# Designing a minibinder against a bacterial YjbQ family protein

Target sequence: MESFTVDTPGRDGMVEITDRVAQAISRSARRGGVAQIFVMHTTAGLCVNENADPDVVHDLLKEFDRLFPWEQPFHRHAEGNTAAHAKAILTGNSIAVPLRRNGRLDLGTWQGIYLCEFDGPRTRTVKVVVLEEANDDKID

Starting binder sequence: SELERLYSRPLSEPRAEAALRQLALFGEDMANGDFTDADRVEARDLILALIYGAGISEEEIYQTVLEGANGNEDAAREVMRQ

A model of the two together, with the target as the first chain:
């Protein structure tokens, strides 16, 4: 299992981490399988989305704010970050990305892996576990 | 032509760059025996989108694939094959 940290620059943001994930698995991914990726926080999320046009990220962040405004009258007395928790649930905290037999992340041409910050700036921890493809020689 | 009609939507410069990078990776995959039937479908779509949507020549695409294949001409030609 590998881990790394990401420094996020603002309250909301999507930081592409594709290369960081690829680097983290480079020693362990030898036969294909799945990279299971997990962000270790309740106010950040993970997704696979388009990395070729930065307007997609801009538009998505505005859609998230439209769905979950930062302040609502029904938010109870607390840290005031309920919107970040909701956004993190919407994206989820874990994703699985298939691996090619040579260990490369098997992403579509315009897909990238994003850490979604919803309550930054912060340092966020990502963990990656490689689940190798089953070996058929035990059956035959 | 039918192909020109199907692939005539403009391909932005960042997407064209990503398509070329992916085709270079397919060149490497072919040279190493890791190129699949699904990859062939995607490679064909990317090549046509680059030609008709970005005006990039088949020769430039071939050279990109060849570089990814580390000079393996047979692999590069096989990736380019329709």
């Amino acid at each position: 299992m590998e881990s790394f940290t990401v420094d996020t620059p603002g309250r909301d943001g999507m930081v592409e981490i594709t290369d960081r994930v690829a680097q983290a698995i480079s020693r362990s991914a030898r036969r294909g399988g799945v990279a299971q990726i997990f962000v270790m926080h309740t106010t950040a999320g993970l997704c696979v989305n388009e990395n070729a046009d930065p307007d997609v990220v801009h538009d998505l962040l505005k859609e998230f704010d439209r769905l979950f405004p930062w302040e609502q009258p029904f938010h109870r007395h607390a840290e005031g970050n309920t919107a970040a928790h909701a956004k993190a649930i919407l994206t989820g905290n874990s994703i699985a990305v298939p691996l090619r037999r040579n260990g490369r992340l098997d992403l579509g041409t315009w897909q990238g892996i994003y850490l979604c910050e919803f309550d930054g700036p912060r340092t966020r921890t990502v963990k990656v576990v490689v689940l190798e493809e089953a070996n058929d020689d035990k059956i035959d | 032509s039918e192909l020109e009609r199907l692939y005539s939507r403009p391909l932005s410069e960042p997407r064209a760059e990503a398509a070329l990078r992916q085709l270079a990776l397919f060149g490497e995959d072919m040279a190493n025996g890791d190129f699949t039937d699904a990859d062939r479908v995607e490679a064909r779509d990317l090549i046509l989108a680059l030609i008709y949507g970005a005006g990039i020549s088949e020769e430039e695409i071939y050279q990109t694939v060849l570089e990814g294949a580390n000079g393996n001409e047979d692999a590069a030609r096989e990736v380019m094959r329709q």

All structures and outcomes here are computed predictions, and none comes from an experiment.

## Binder helix 2 and the target's arginines

Is the design with F to D at position 26, in helix 2, predicted to be a poorer binder than the starting design?

Result: No, it is predicted to be about equivalent. Neither the aromatic ring nor the acid that replaces it keeps a steady contact with the target, which may explain the tolerance. Binder L11 gains packing against target W110, without evident benefit. The starting sequence remains the working design, on which the next change is made.

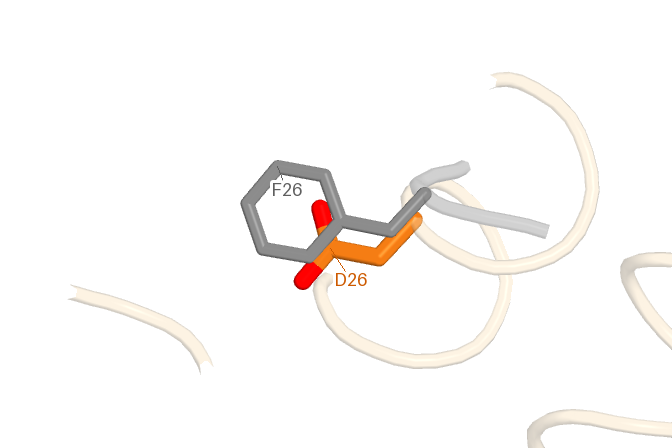
F to D at position 26, with the old side chain gray and the new one orange; target residues are blue in close-ups, but none is near enough to appear here. In every panel, a dashed line is a polar contact in that particular model; the text follows the consensus of the predictions, so the two can differ.

In which direction is D to W at position 29, in helix 2, predicted to shift affinity?

Result: Neither; affinity is likely unchanged, and the working design stays. Binder D29 forms salt bridges with target R100 and R104. W29 instead rests against R100, and binder L25 loses its packing on target R104. An indole lying against an arginine may compensate, or the salt bridges may contribute little.

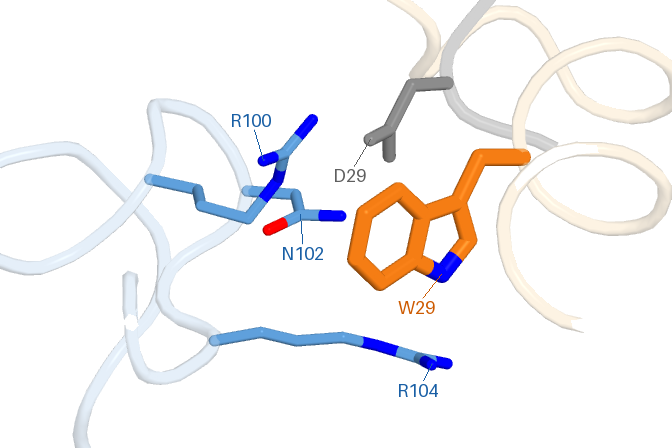
D to W at position 29, with target R100, N102 and R104.

## Helix 2 along the target's loops

Compared with the working design, does the version with P to L at position 14, early in helix 2, have improved predicted binding?

Result: Yes, predicted binding improves. Binder P14 only grazes target A52, whereas L14 packs against both A52 and P54. The longer nonpolar side chain probably covers a patch of this loop that proline cannot reach. L14 joins the working design.

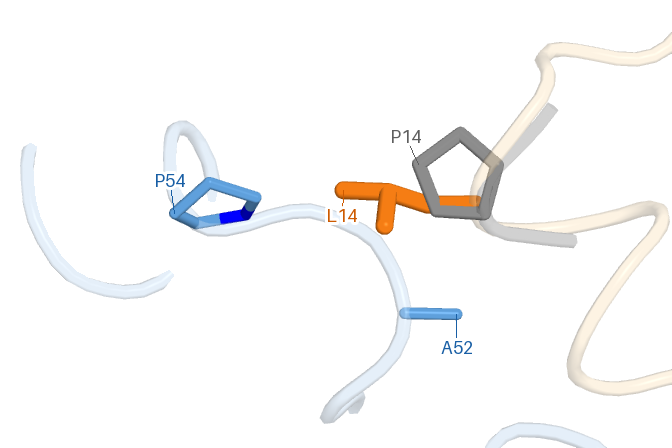
P to L at position 14, with target A52 and P54.

Is A to K at position 19, in helix 2, predicted to be a gain-of-affinity change?

Result: No, it greatly reduces predicted affinity and is dropped. Binder A19 lightly touches target T109 and W110. With lysine, the binder cannot be placed reliably on the target, so there are no new contacts to read. A long, charged side chain may simply not fit here.

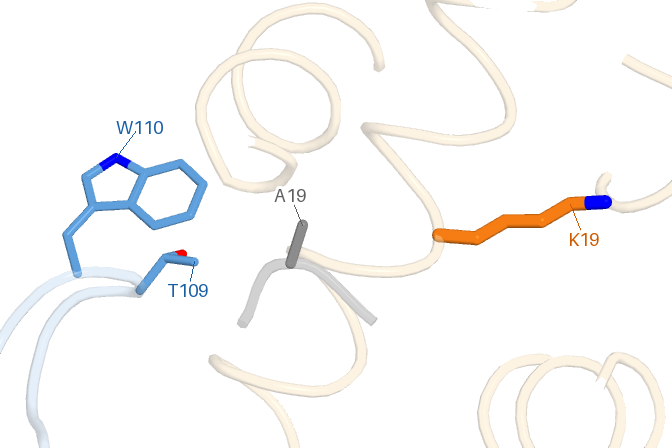
A to K at position 19, overlaid on the earlier design's pose, with target T109 and W110.

Can E to A at position 28, in helix 2, be regarded as beneficial for modelled engagement of the target?

Result: No, it is predicted to be inconsequential, and E28 stays. This binder glutamate only brushes target N102 and R104, and alanine makes no lasting contact. At this stage there seems to be little to lose by trimming it.

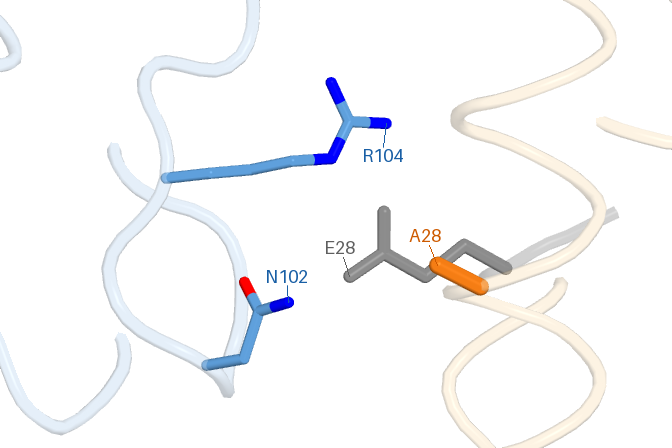
E to A at position 28, with target N102 and R104.

Do A to F at position 19, in helix 2, and D to T at position 34, in the following loop, leave predicted binding better or worse?

Result: Far worse; the modelled complex has no dependable arrangement, and neither change is kept. In the working design, binder D34 hydrogen-bonds through its backbone to target R100, bonds to the backbone of target R101 and packs against that residue. Threonine could disturb this network, or phenylalanine could crowd target T109 and W110, which binder A19 just reaches. Crowding would agree with the lysine result, but the two changes cannot be separated.

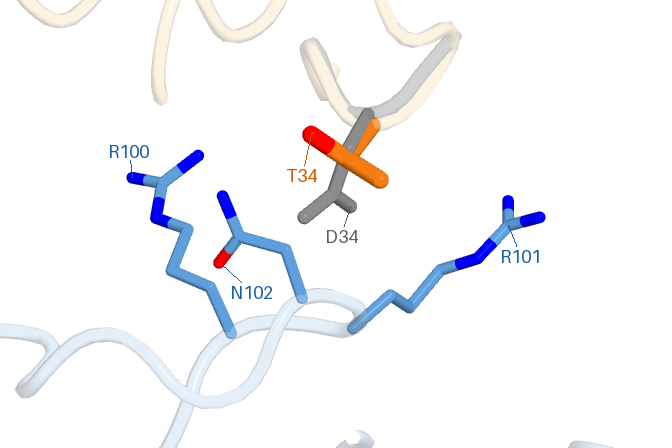
D to T at position 34, overlaid on the earlier design's pose, with target R100, R101 and N102.

Is the design with A to L at position 18 and L to N at position 25, both in helix 2, predicted to be a poorer binder than the working design?

Result: No, it is predicted to be a better binder, and both changes are carried forward. Binder A18 packs only on target W110, while L18 also reaches target N51 and A52. Binder N25 lies against target R104, as leucine does before the change. Elsewhere, binder R15 gains packing on target A52, binder Q22 a hydrogen bond to the backbone of target L107, and binder E28 a hydrogen bond to target N102. Leucine plausibly fills space between the two target loops, though neither change is tested alone.

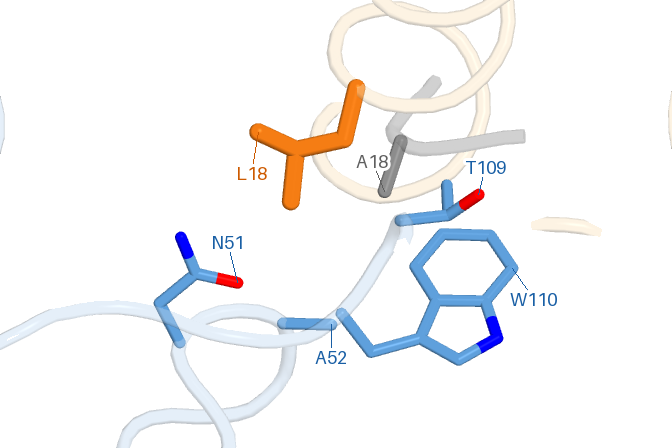
A to L at position 18, with target N51, A52, T109 and W110.

## The two ends of helix 2 and the adjoining loop

Which way are E to D at position 28, in helix 2, and D to N at position 34, in the loop, expected to move affinity?

Result: Downward; predicted affinity drops, and the pair is set aside. Binder D28 preserves the hydrogen bond to target N102. Binder N34 still hydrogen-bonds to target R100 and R101, but lacks the salt bridge and packing that D34 has with R101 in the working design. Binder Q22 and E42 also lose their bonds to the target backbone at L107 and T109, respectively. Removing a negative charge beside arginines is a plausible cause, although the shorter side chain at 28 may contribute.

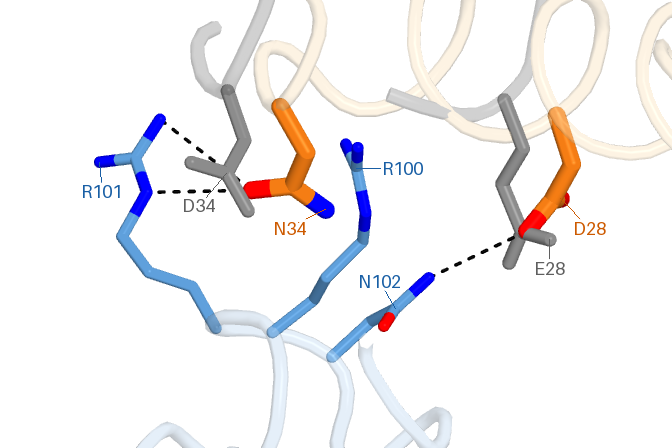
D to N at position 34 and E to D at position 28, with target R100, R101 and N102.

Relative to the working design, does predicted binding improve with L to F at position 14 and N to V at position 32, at opposite ends of helix 2?

Result: No, predicted binding declines sharply, and both changes are discarded. Binder L14 sits against target A52, whereas F14 packs on target P54 instead. Binder V32 gives up the faint contact of N32 with target N102. The ring may fit the loop poorly, and beta-branched valine is not ideal in a helix, but these modest contact differences do not fully explain so large a decline.

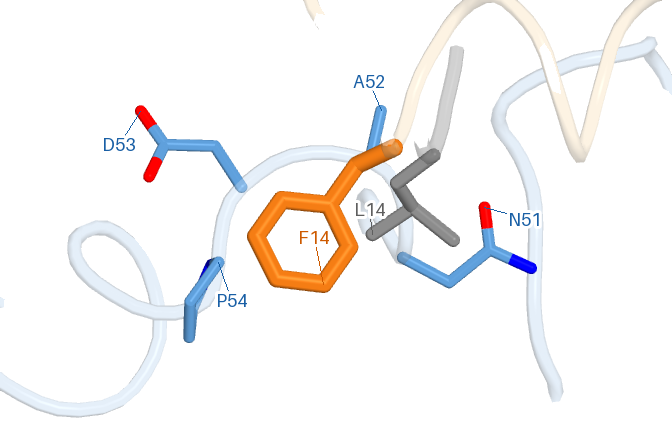
L to F at position 14, with target N51, A52, D53 and P54.

Does D to S at position 29, late in helix 2, bring a computed gain of affinity?

Result: No, computed affinity is about unchanged, so D29 stays. Serine trades the salt bridges to target R100 and R104, and the packing on R100, for a hydrogen bond to R104. That arginine also gains a salt bridge with binder E28 and a bond to the backbone of binder N25, while binder E42 loses its bond to the backbone of target T109. Neighbors may be compensating. Together with the tryptophan result, this suggests that the charge at 29 is dispensable.

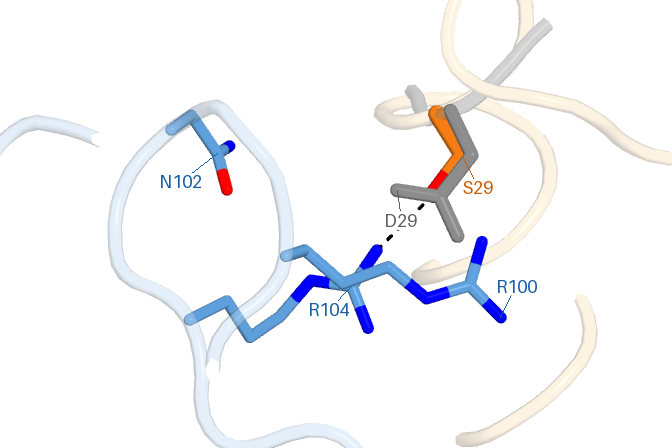
D to S at position 29, with target R100, N102 and R104.

## The middle of helix 2 and target R104 to W110

Can A to E at position 19 with E to Q at position 28, both in helix 2, be considered beneficial for predicted binding?

Result: No, the pair is predicted to be detrimental and is not kept. Binder E19 packs on target W110, which alanine only skims, but binder R15 loses its salt bridge with target E50, and binder L14 and R15 both leave target A52. Binder Q28 loses the hydrogen bond to target N102. New contacts from binder L11 to target D53, and from binder D29 and N32 to target N102, do not make up the difference. A larger residue at 19 may displace the start of the helix, though its effect is not isolated.

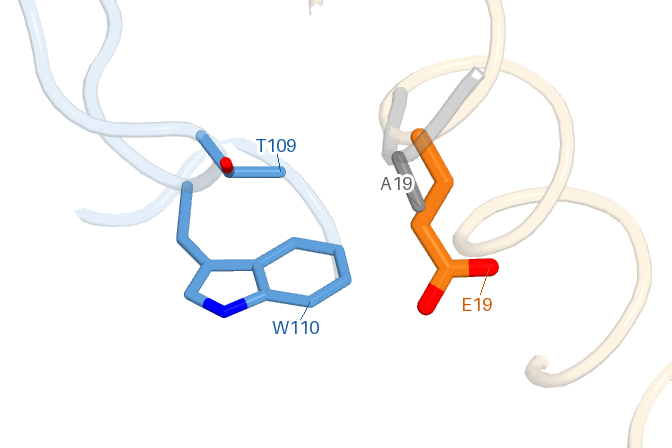
A to E at position 19, with target T109 and W110.

With Q to L at position 22 and D to E at position 29, both in helix 2, is binding expected to be better or worse?

Result: Much worse, by prediction, so the working design stands. No trustworthy bound structure emerges. Binder Q22 packs on target T109 and hydrogen-bonds to the backbone of target L107, a bond that a leucine side chain cannot make. Binder E29 keeps the charge that D29 pairs with target R100 and R104, but is longer. Since position 29 tolerates tryptophan and serine, suspicion falls on L22, without proof.

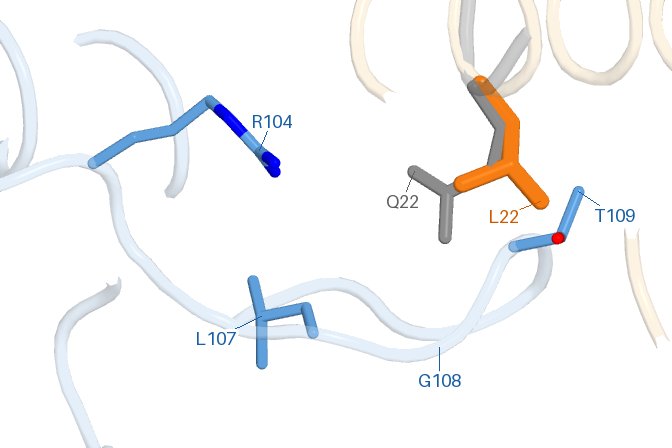
Q to L at position 22, overlaid on the earlier design's pose, with target R104, L107, G108 and T109.

Is the design with Q to H at position 22 and D to H at position 29 modelled as a poorer binder than the working design?

Result: Yes, it is modelled as poorer, and neither histidine is retained. Binder H22 packs on target G108 and T109 but misses the backbone bond to L107. Binder H29 touches target R100 and R104 without salt bridges. Those arginines gain salt bridges with binder D34 and E28, respectively, while binder N25 loses its packing on R104. The result again hints that glutamine's hydrogen bond matters, with the same caution about paired changes.

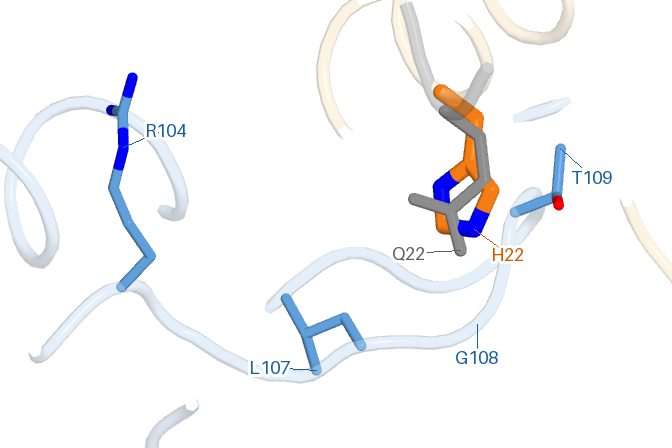
Q to H at position 22, with target R104, L107, G108 and T109.

In which direction does N to Q at position 25, in helix 2, shift predicted affinity?

Result: Downward; predicted affinity drops steeply, and N25 stays. Both amides pack on target R104, and the losses appear nearby. Binder Q22 no longer bonds to the backbone of target L107, binder E28 no longer bonds to target N102, and binder D29 stops packing on target R100. One extra methylene may be enough to alter how the helix is seated.

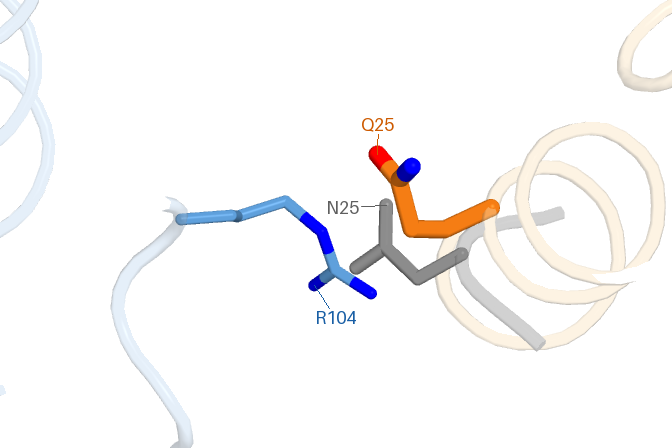
N to Q at position 25, with target R104.

## The rim of the interface and target R104

Compared with the working design, is predicted binding improved by F to Y at position 26, in helix 2, and A to K at position 49, in helix 3?

Result: Yes, predicted binding improves, and both changes enter the working design. Binder Y26, like phenylalanine, only grazes target R100. Binder K49 just reaches target W110, whereas alanine has no steady contact. Binder E42 loses its bond to the backbone of target T109. These contacts do not explain the gain, and neither change can be credited alone.

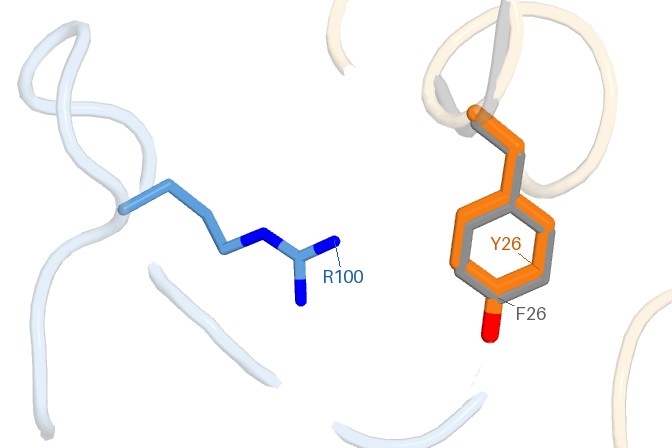
F to Y at position 26, with target R100.

Is A to E at position 31, late in helix 2, expected to be a gain-of-affinity change?

Result: No, expected affinity is about the same, and A31 is retained. Neither residue holds a contact with the target. An extra negative charge seems to offer little without a partner within reach.

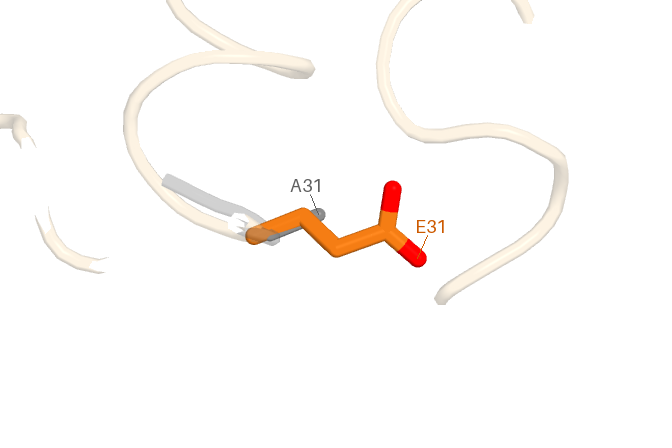
A to E at position 31, with no target residue close enough to be drawn.

Can N to K at position 25, in helix 2, be regarded as beneficial for modelled engagement of the target?

Result: No, it is predicted to be detrimental, and the working design keeps N25. Lysine still packs on target R104, but brings a positive charge close to the arginine's own. The repulsion probably outweighs a new salt bridge between binder R21 and target D19.

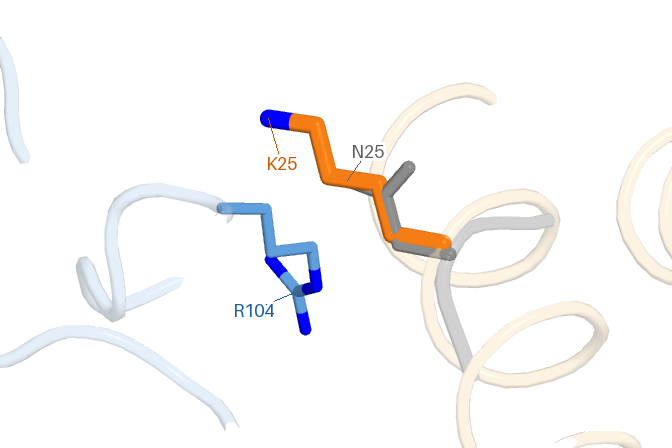
N to K at position 25, with target R104.

## The whole interface

The best design overall carries P to L at position 14, A to L at 18, L to N at 25, F to Y at 26 and A to K at 49. It is predicted to bind far better than the starting design, and its interface is modelled with confidence.

Final binder sequence: SELERLYSRPLSELRAELALRQLANYGEDMANGDFTDADRVEARDLILKLIYGAGISEEEIYQTVLEGANGNEDAAREVMRQ

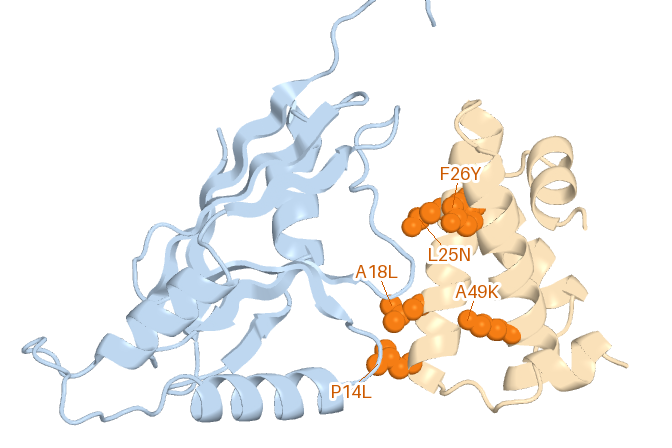
The final complex, with the target pale blue, the binder pale orange and the side chains that differ from the start as orange spheres.

Around target A52 and W110, the predictions favor medium-sized aliphatic side chains. Binder L14 covers A52, L18 spans target N51, A52 and W110, and L46 lies against target T109 and W110. Binder R15 packs on the same patch and pairs its positive charge with target E50.

Along target R100 to T109, they favor polar residues of suitable length: glutamine at binder position 22 for the L107 backbone, and compact asparagine at 25 against R104. Binder E28 and E42 hydrogen-bond to target N102 and T109, respectively. Binder D29, D34 and D39 meet the target's arginines, supported by backbone bonds from binder G33 and D34. The acid at 29 is replaceable, while that at 34 appears worth keeping. Binder Y26 and K49 are favored as a pair, for unclear reasons.

The predictions argue against glutamine or lysine at 25 and against enlarging the alanine at 19. Less firmly, because the evidence comes from paired changes, they also disfavor phenylalanine at 14, replacing Q22 and removing the charge at 34.